# Nanobody substitutions at the surface of an Aeromonas chemotaxis protein

Target, an Aeromonas chemotaxis protein or possibly one domain of it: MKIIAQILSGTDITTATKDRDGRKVTTGQVKLLTTDPSQIIDVAITEEQVTAGYHGMLKTIAGKGPTEFMVEYRNGSFGDDNGRHRQFNGFRLVDLPASVQNAKA

Starting binder, a nanobody (VHH): ELQLVESGGGLVQAGGSLTVSCAASGDVDSILNMGWSRQAPGKERELVAEIFVNGEPDYADTVKGRFTISRDNAKNTLYLQMNSLKPEDTAMYYCAAGSRRYRKPSRHWGQGTQVTVSG

Predicted complex (target, then binder):
Amino acid sequence: MKIIAQILSGTDITTATKDRDGRKVTTGQVKLLTTDPSQIIDVAITEEQVTAGYHGMLKTIAGKGPTEFMVEYRNGSFGDDNGRHRQFNGFRLVDLPASVQNAKA
Amino acid sequence: ELQLVESGGGLVQAGGSLTVSCAASGDVDSILNMGWSRQAPGKERELVAEIFVNGEPDYADTVKGRFTISRDNAKNTLYLQMNSLKPEDTAMYYCAAGSRRYRKPSRHWGQGTQVTVSG
């Protein structure tokens, strides 16, 4: 879905690295300020998006006011060693905003 | 498809300088960023420096002030100027590019170039 929101500061874009089976995995998050109502939502940046550089591109529009973001609500589950299903619910980034796609010719 | 080819590695004495290069070809218009990572024997690959197409360069703390990353967009070539080299900078240096095509992110790596700092 498309939302109008802004990134207030570059510090609202974060990454975290975890060791998984001898491999480092880095994922990210961006906090978006929405309007009507005004609220902060956390939007996940997937490992593939971080490795492609999406988090760094988002920093270029921090503090530059509202723009259109494409997000989706994801719902996922997995079993753990205790036989329980865990739910992962939240927004993820679908694509970079058009405002960051303007590289010089 | 995007291809990356590194060059310019070699043997250099401590305190010396070396520039490594990475030529990008193919789907170069999809590139969001380019960067250098390195892997020393017995260590994990670590990011050294990166530069985004519309952003400033960023450096690992261990190389700030000594290394300079730059990109020549006309030649689609990434450079890493390494000054004041130390033995601990010895590693295989890999060029990498992050790309986006029709909402699909991907990561591409070169084969690497060896930099050896002696003394």

## The site

The site centres on a largely helical stretch of the target, from Glu48 to Thr60. In the starting design, binder Leu32 in CDR1 rests against target Tyr54, Met57 and Leu96. In CDR2, binder Phe52 covers target Gly53, Gly56 and Met57, with binder Val53 and Asn54 also meeting that methionine. CDR3 lays Pro105 against target Glu48, Gln49 and Tyr54, and reaches target Asp95 and Thr51 with arginines.

Nothing here is measured: the structures are predicted, and every binding outcome is inferred from them. Numbering is sequential along each chain and follows no antibody scheme. All substitutions are in the binder, and each step is compared with the best design so far, called the reference.

## CDR1 and CDR3 along the helical stretch

Step 1, L32H, is predicted to bind far more weakly than the starting design, which remains the reference. Binder Leu32 sits in the hydrophobic patch of target Tyr54, Met57 and Leu96, and with histidine there the model finds no reliable placement for the binder. A flat, polar imidazole is probably a poor substitute for an aliphatic side chain among these neighbours.

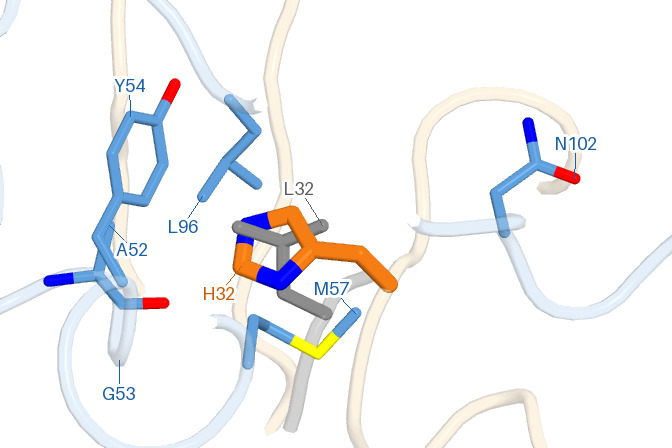
L32H is shown with the old side chain in gray, the new one in orange, and target residues including Tyr54, Met57 and Leu96 in blue. In every panel, a dashed line is a polar contact in that particular model; only those that persist from model to model count as bonds in the text.

Step 2, S99R/P105E/R107G, is much less likely to bind, by the model, and is dropped. In the reference, binder Ser99 only grazes target Ala52, binder Pro105 lies against target Glu48, Gln49 and Tyr54, and binder Arg107 hydrogen-bonds to the backbone of target Thr51. The variant has no dependable pose. Glutamate could be repelled by target Glu48, and glycine has no side chain to make the hydrogen bond, but the individual effects cannot be separated.

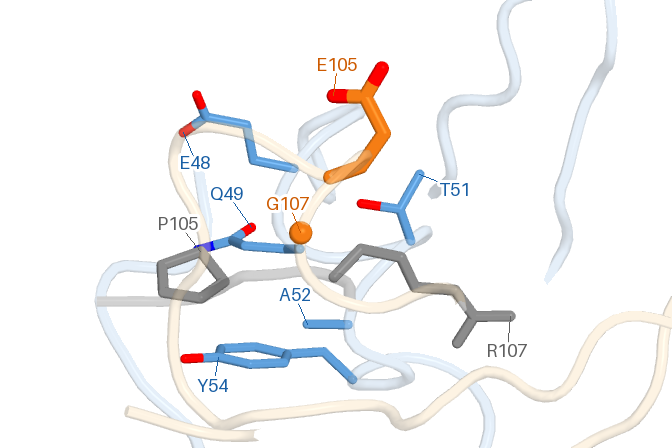
P105E and R107G are laid onto the reference pose beside target Glu48, Gln49, Thr51 and Tyr54.

In step 3, L32F/F52D/G98Y is predicted to impair binding severely, so the reference stands. The model cannot settle on a complex, leaving only the old contacts as a guide. Aspartate puts a charge where the ring of binder Phe52 covers target Gly53, Gly56 and Met57. The other substitutions add bulk at the hydrophobic patch and next to target Thr51 and Ala52, where there may be little room.

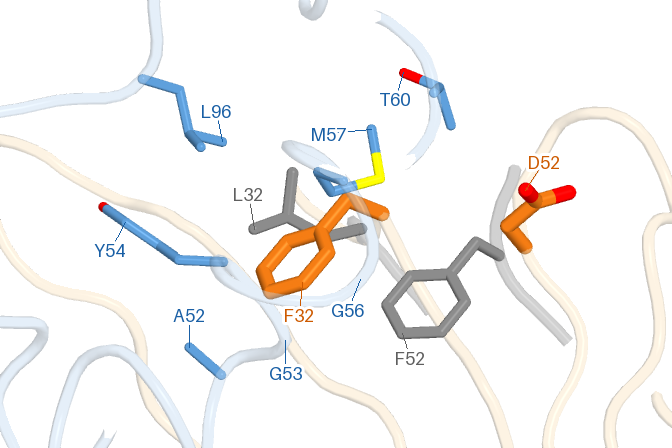
L32F and F52D are overlaid on the reference pose near target Gly53, Tyr54, Gly56, Met57 and Leu96.

Step 4 makes N33D/G98W/P105V/R107T, which is predicted to bind much more weakly and is not kept. Binder Asn33 and Gly98 both brush the surface around target Ala52, so a carboxylate or a large indole might be hard to accommodate. Valine gives up the rigid ring of binder Pro105, and threonine lacks the reach of binder Arg107. With the variant's placement uncertain, any of these could be responsible.

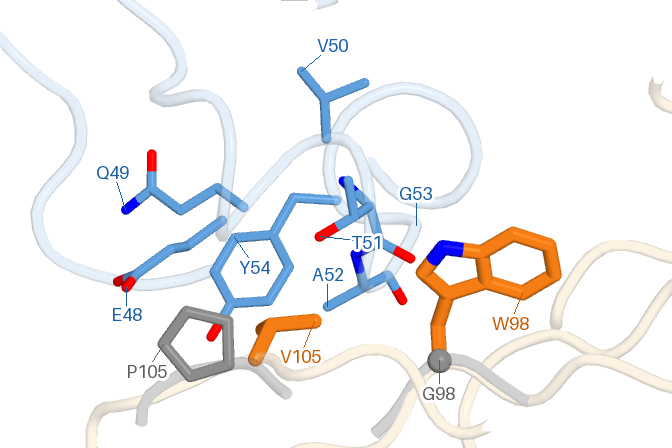
P105V and G98W are superimposed on the reference pose along target Glu48 to Tyr54.

## CDR2 and the rim of the interface

With step 5, N33A/V53A/R101K/R103G, the design is predicted to bind more tightly and becomes the reference. Binder Ala53 still meets target Met57 and adds a backbone-to-backbone hydrogen bond with target Ala105, perhaps because a smaller side chain lets the chains approach. Binder Ala33 stays marginal, and position 101 has no steady contact as either arginine or lysine. Binder Leu32 gains target Ala52, while binder Phe52 trades target Gly53 and Met57 for His55.

Removing binder Arg103 costs its packing against target Met70 and its salt bridge with target Asp95. The bridge from binder Glu44 to target Lys24 also disappears. Those ion pairs seem dispensable in this combination, though no single substitution can be credited with the gain.

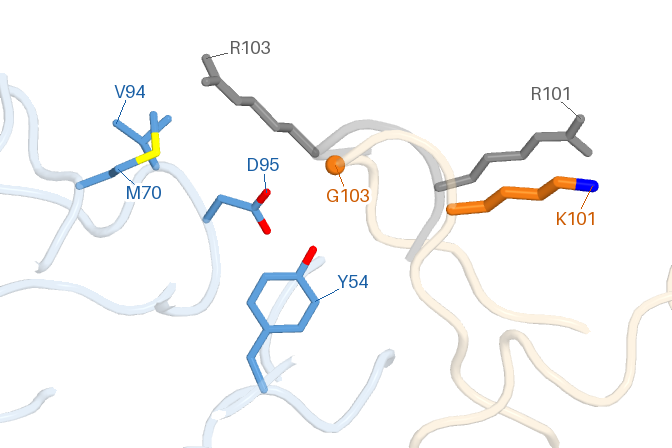
R103G and R101K are shown with target Tyr54, Met70, Val94 and Asp95.

Step 6, D58E, leaves predicted binding about the same and is not adopted. Binder Asp58 has no steady partner, whereas glutamate, longer by a methylene, forms a salt bridge with target Lys59. Binder Asn73 also comes against target Ala105. An ion pair at the rim may barely repay the cost of shedding water and ordering flexible side chains.

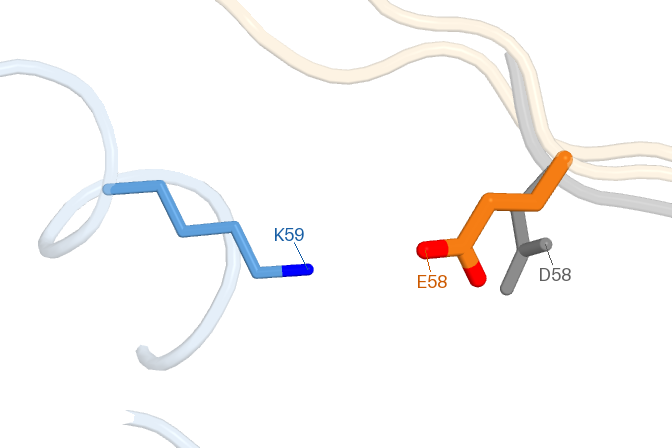
D58E is shown with target Lys59.

Step 7, S30T/D58E/K104I, is predicted to improve binding, and all three substitutions pass into the reference. Binder Glu58 again pairs with target Lys59. Binder position 30 has no steady contact before or after, and position 104 only skims target Tyr54 with either side chain. Since D58E alone makes little difference, the gain presumably involves S30T, K104I or their combination with it, in a way the contacts do not reveal.

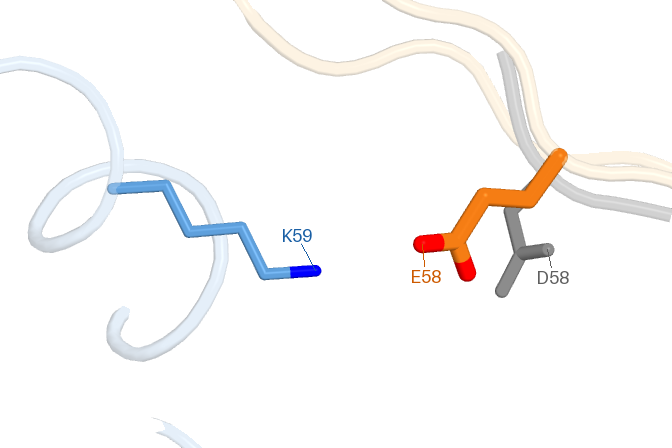
D58E, one of this step's substitutions, appears beside target Lys59.

Step 8, P57I, is far more likely to bind, by the model, and becomes the reference. Neither proline nor isoleucine holds a steady contact with the target, but the neighbouring part of CDR2 changes. Binder Asn54 gains a hydrogen bond to the backbone of target Gly56 and shifts its packing from target Thr60 to Met57. The backbone bond between binder Ala53 and target Ala105, absent from the preceding reference, returns.

Proline restricts backbone angles and has no amide hydrogen, while isoleucine suits an extended strand. The substitution may therefore act indirectly, by letting CDR2 settle against the target.

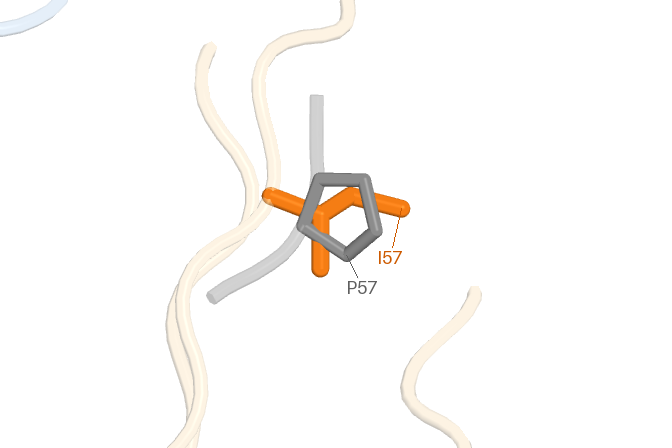
P57I is shown with no target residue close enough to be drawn.

In step 9, D29S is about as likely to bind as the reference, by the model, and is not carried forward. Neither side chain engages the target steadily, which suggests that the charge at this CDR1 position matters little.

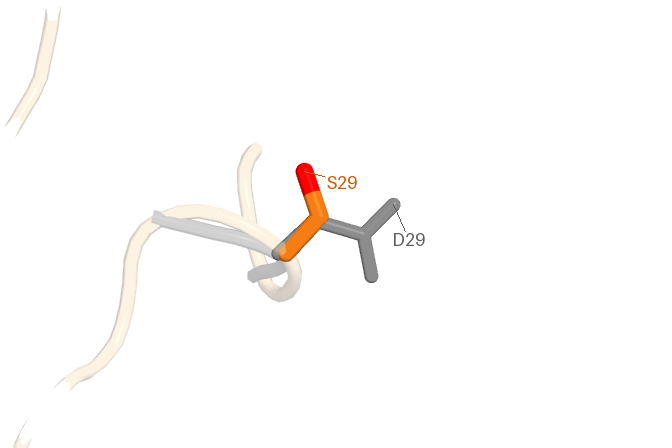
D29S appears without any target residue in drawing range.

## The surface around target Gly53 and Tyr54

Step 10, L32V/F52Y/G103Y/P105Y, is predicted to impair binding greatly and is discarded. No trustworthy pose emerges. Valine shortens binder Leu32, which by now spans target Ala52, Tyr54, Met57 and Leu96. Tyrosines in place of binder Gly103 and Pro105 may crowd target Tyr54, and F52Y adds a hydroxyl near target His55. Lost packing and excess bulk are both plausible causes.

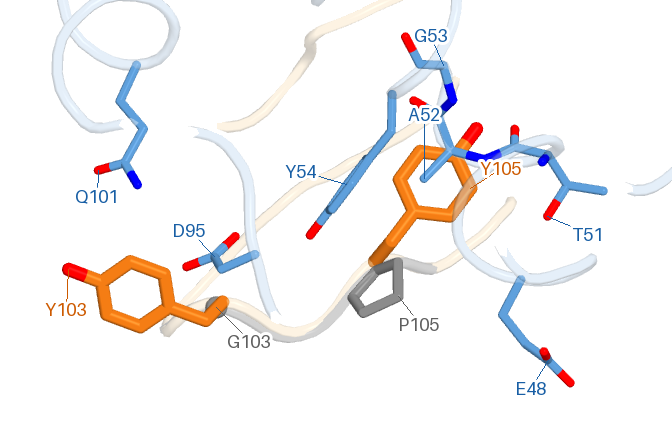
P105Y and G103Y are laid onto the reference pose near target Glu48, Tyr54, Asp95 and Gln101.

Step 11 makes L32Y alone, and the variant is predicted to bind far more weakly, so leucine stays. Its contacts with target Ala52, Tyr54, Met57 and Leu96 give way to a complex that the model cannot place with confidence. Together with L32H, this suggests that the patch suits the shape and nonpolar character of leucine better than a rigid ring bearing polar atoms.

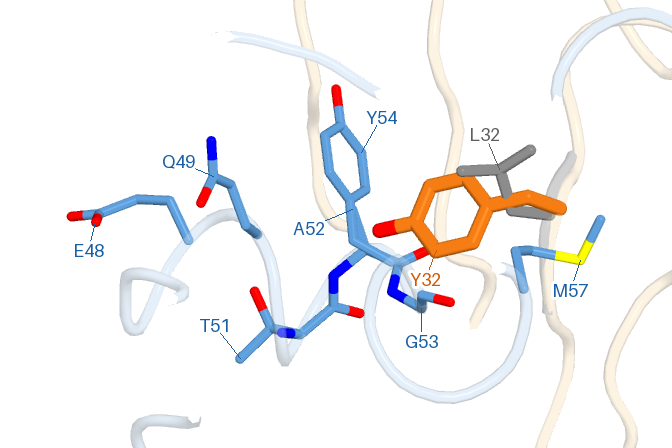
L32Y is overlaid on the reference pose among target residues including Ala52, Tyr54 and Met57.

In step 12, F52Y/E56T/R107L is much less likely to bind, by the model, and is set aside. Binder Tyr52 keeps the ring's contacts with target Gly53, His55 and Gly56, and adds a hydrogen bond to that histidine. However, binder Thr56 loses the glutamate's packing against target Lys59, and binder Leu107 touches target Thr51 without bonding to its backbone. Binder Asn54 also leaves target Met57 and exchanges its hydrogen bond to target Thr60 for simple packing. The new bond apparently does not make up for what is lost around it.

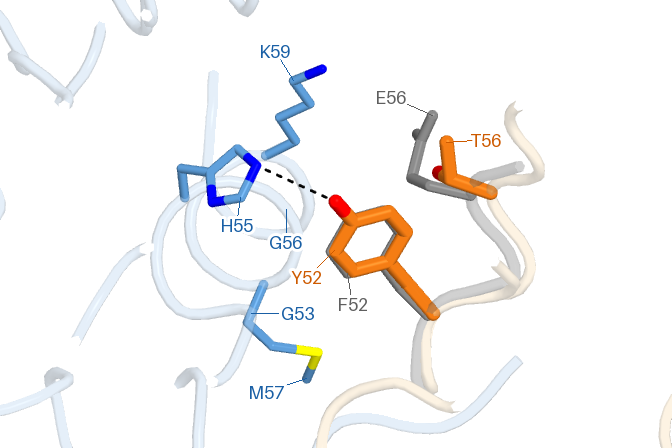
F52Y and E56T are shown with target Gly53, His55, Gly56, Met57 and Lys59.

Step 13, A33S/A53V/E58D/I104K, is predicted to bind more weakly, and the reference is unchanged. Three of these substitutions restore starting residues. Binder Val53 retains target Met57 but loses the backbone bond to target Ala105, consistent with the shift in step 5. The shorter binder Asp58 only brushes target Lys59, without a salt bridge. Binder positions 33 and 104 keep their glancing contacts, although they could still share in the loss.

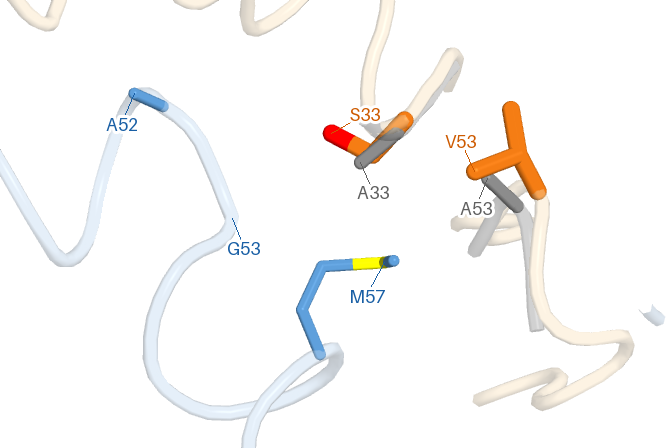
A53V and A33S appear beside target Ala52, Gly53 and Met57.

Step 14 introduces G103A/I104L/P105Q, which is predicted to impair binding sharply and is not retained. Binder Gln105 keeps none of the proline's packing against target Glu48, Gln49 and Tyr54. Binder Leu104 has no steady contact, and binder Ala103 only grazes target Glu48, Ala52 and Tyr54. Losing a ring that both packs and stiffens the loop is a likely explanation, but P105Q is not tested alone.

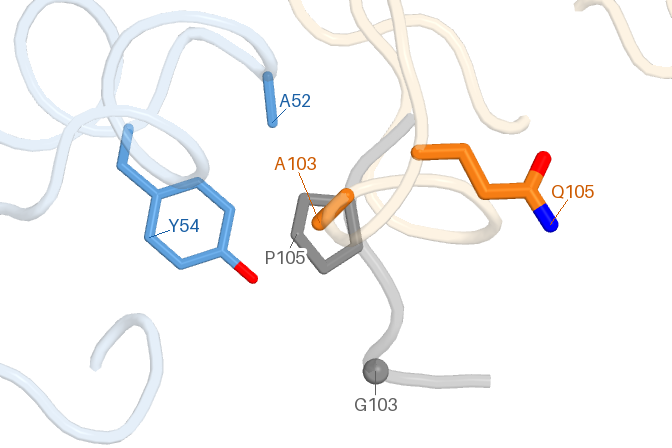
P105Q and G103A are shown near target Ala52 and Tyr54, with the old binder laid onto the new pose.

Step 15, F52L/G98N/S99W, is far less likely to bind, by the model, and is dropped. The variant's position on the target is unresolved. Target Gly53 and Gly56 leave backbone exposed, which the flat ring of binder Phe52 may cover better than leucine can. Binder Gly98 and Ser99 lie just within reach of target Ala52, so enlarging them could also obstruct the approach.

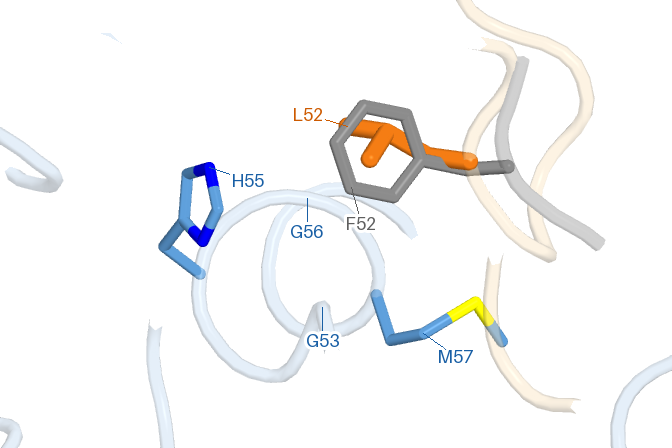
F52L is superimposed on the reference pose with target Gly53, His55, Gly56 and Met57.

## The CDR3 tip and the CDR2 turn

In step 16, Y102R is predicted to bind about as tightly as the reference, which stays in place. Neither residue finds a steady partner on the target. The backbone bond from binder Ala53 to target Ala105 drops out, suggesting that this bond to the end of the target chain is not decisive by itself.

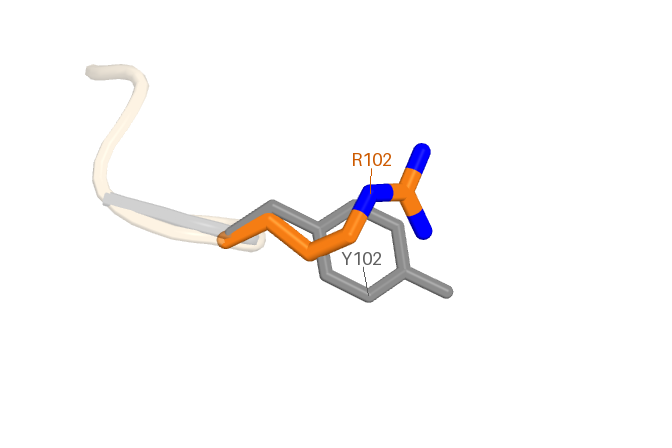
Y102R is shown with no target residue near enough to appear.

Step 17, F52L/R100I/S106N, is predicted to bind much more weakly and is rejected. In the reference, binder Arg100 lies along target Tyr54 and Gln101, hydrogen-bonds to that glutamine and forms a salt bridge with target Asp95. Isoleucine can supply neither polar interaction. The variant has no reliable pose, and it also loses the binder's Phe52 ring and enlarges position 106 beside target Ala52, so the arginine's share is unknown.

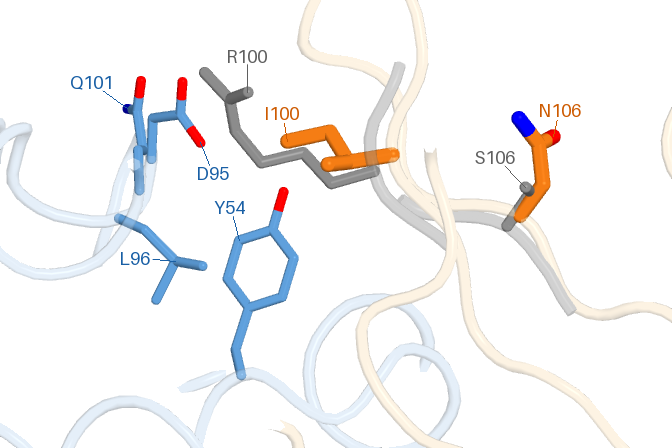
R100I and S106N are laid onto the reference pose with target Tyr54, Asp95, Leu96 and Gln101.

Step 18, L32G/N54T/G55D/G103R, is predicted to impair binding heavily and is not kept. The model gives no convincing arrangement of the pair. Glycine leaves the hydrophobic patch uncovered, and threonine may not reproduce the bonds from binder Asn54 to target Gly56 and Thr60. Replacing binder Gly55 could strain the turn near target Ala105. Restoring binder Arg103 does not rescue the combination.

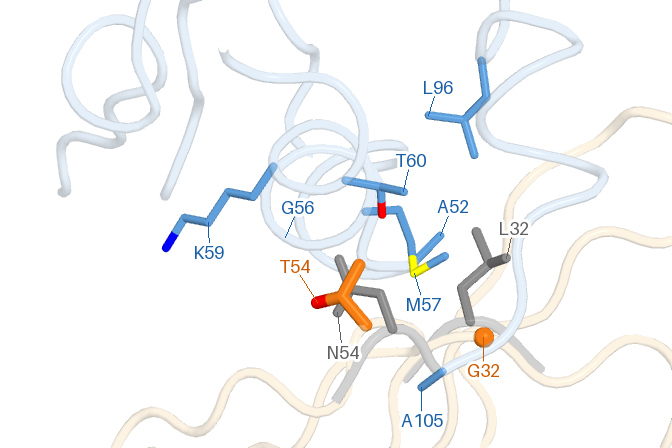
N54T and L32G are overlaid on the reference pose near target Gly56, Met57, Thr60 and Leu96.

In step 19, N54P is less likely to bind, by the model, so asparagine stays. Binder Asn54 hydrogen-bonds to target Thr60 and the Gly56 backbone while touching Met57, whereas proline simply rests against target Lys59. Binder Glu56 takes over the salt bridge to that lysine from binder Glu58, and the bond from binder Ala53 to target Ala105 is lost. Target Gly53 passes from binder Phe52 to Leu32, and binder Arg100 picks up target Leu96. The interface rearranges, but seemingly without compensating for the missing amide and the constrained turn.

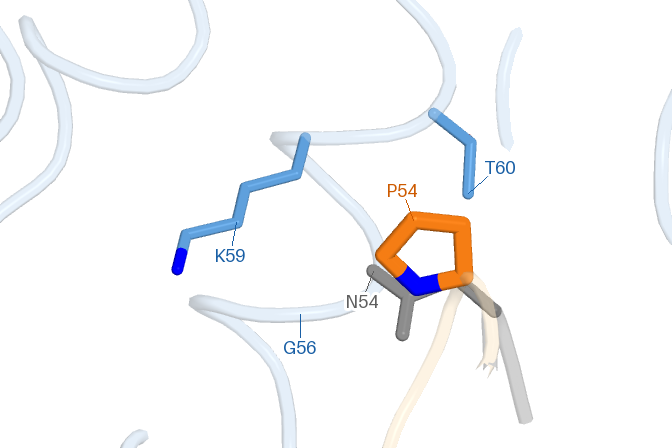
N54P is shown with target Gly56, Lys59 and Thr60, with the old binder laid onto the new pose.

## The whole interface

The best design is the reference from step 8, which carries S30T/N33A/V53A/P57I/D58E/R101K/R103G/K104I. It is predicted to bind far more tightly than the starting design, and its interface is modelled with confidence.

Final binder: ELQLVESGGGLVQAGGSLTVSCAASGDVDTILAMGWSRQAPGKERELVAEIFANGEIEYADTVKGRFTISRDNAKNTLYLQMNSLKPEDTAMYYCAAGSRKYGIPSRHWGQGTQVTVSG

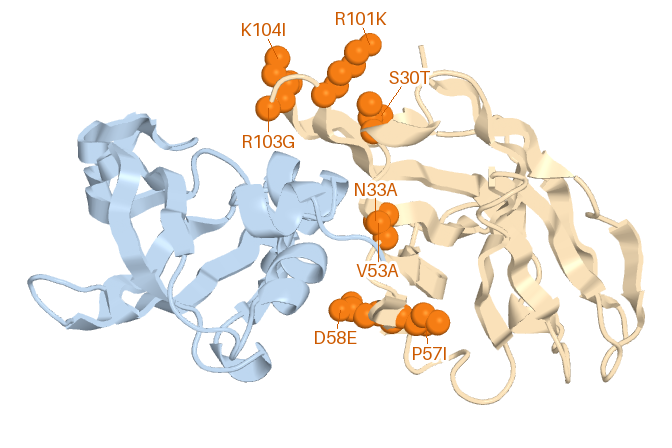
The final complex is shown with the target in pale blue, the binder in pale orange, and side chains that differ from the start as orange spheres.

The predictions favor a closely fitted nonpolar centre. Binder position 32 suits leucine, against target Ala52, Tyr54, Met57 and Leu96. Binder position 52 appears to want a flat ring over target Gly53, His55 and Gly56, and position 105 a compact proline against target Glu48, Gln49 and Tyr54. Of these preferences, only the one for leucine rests on single substitutions.

Around that centre, they favor polar side chains with the reach to meet specific partners. Binder Asn54 serves target Gly56 and Thr60, binder Arg100 serves target Asp95 and Gln101, and binder Arg107 serves the backbone of target Thr51. A small binder Ala53 beside target Met57, and glutamates at binder positions 56 and 58 beside target Lys59, complete the rim. Isoleucine in place of binder Pro57 gives the clearest single predicted gain, probably through the shape of CDR2.

The predictions argue against polar rings at binder position 32 and proline at 54. Less directly, they also disfavor bulky residues at 98 and 99 and the replacement of binder Phe52, Arg100, Pro105 or Arg107. An extra salt bridge or hydrogen bond is not enough by itself to improve predicted binding, and the favored designs preserve the central packing while adjusting the loops around it.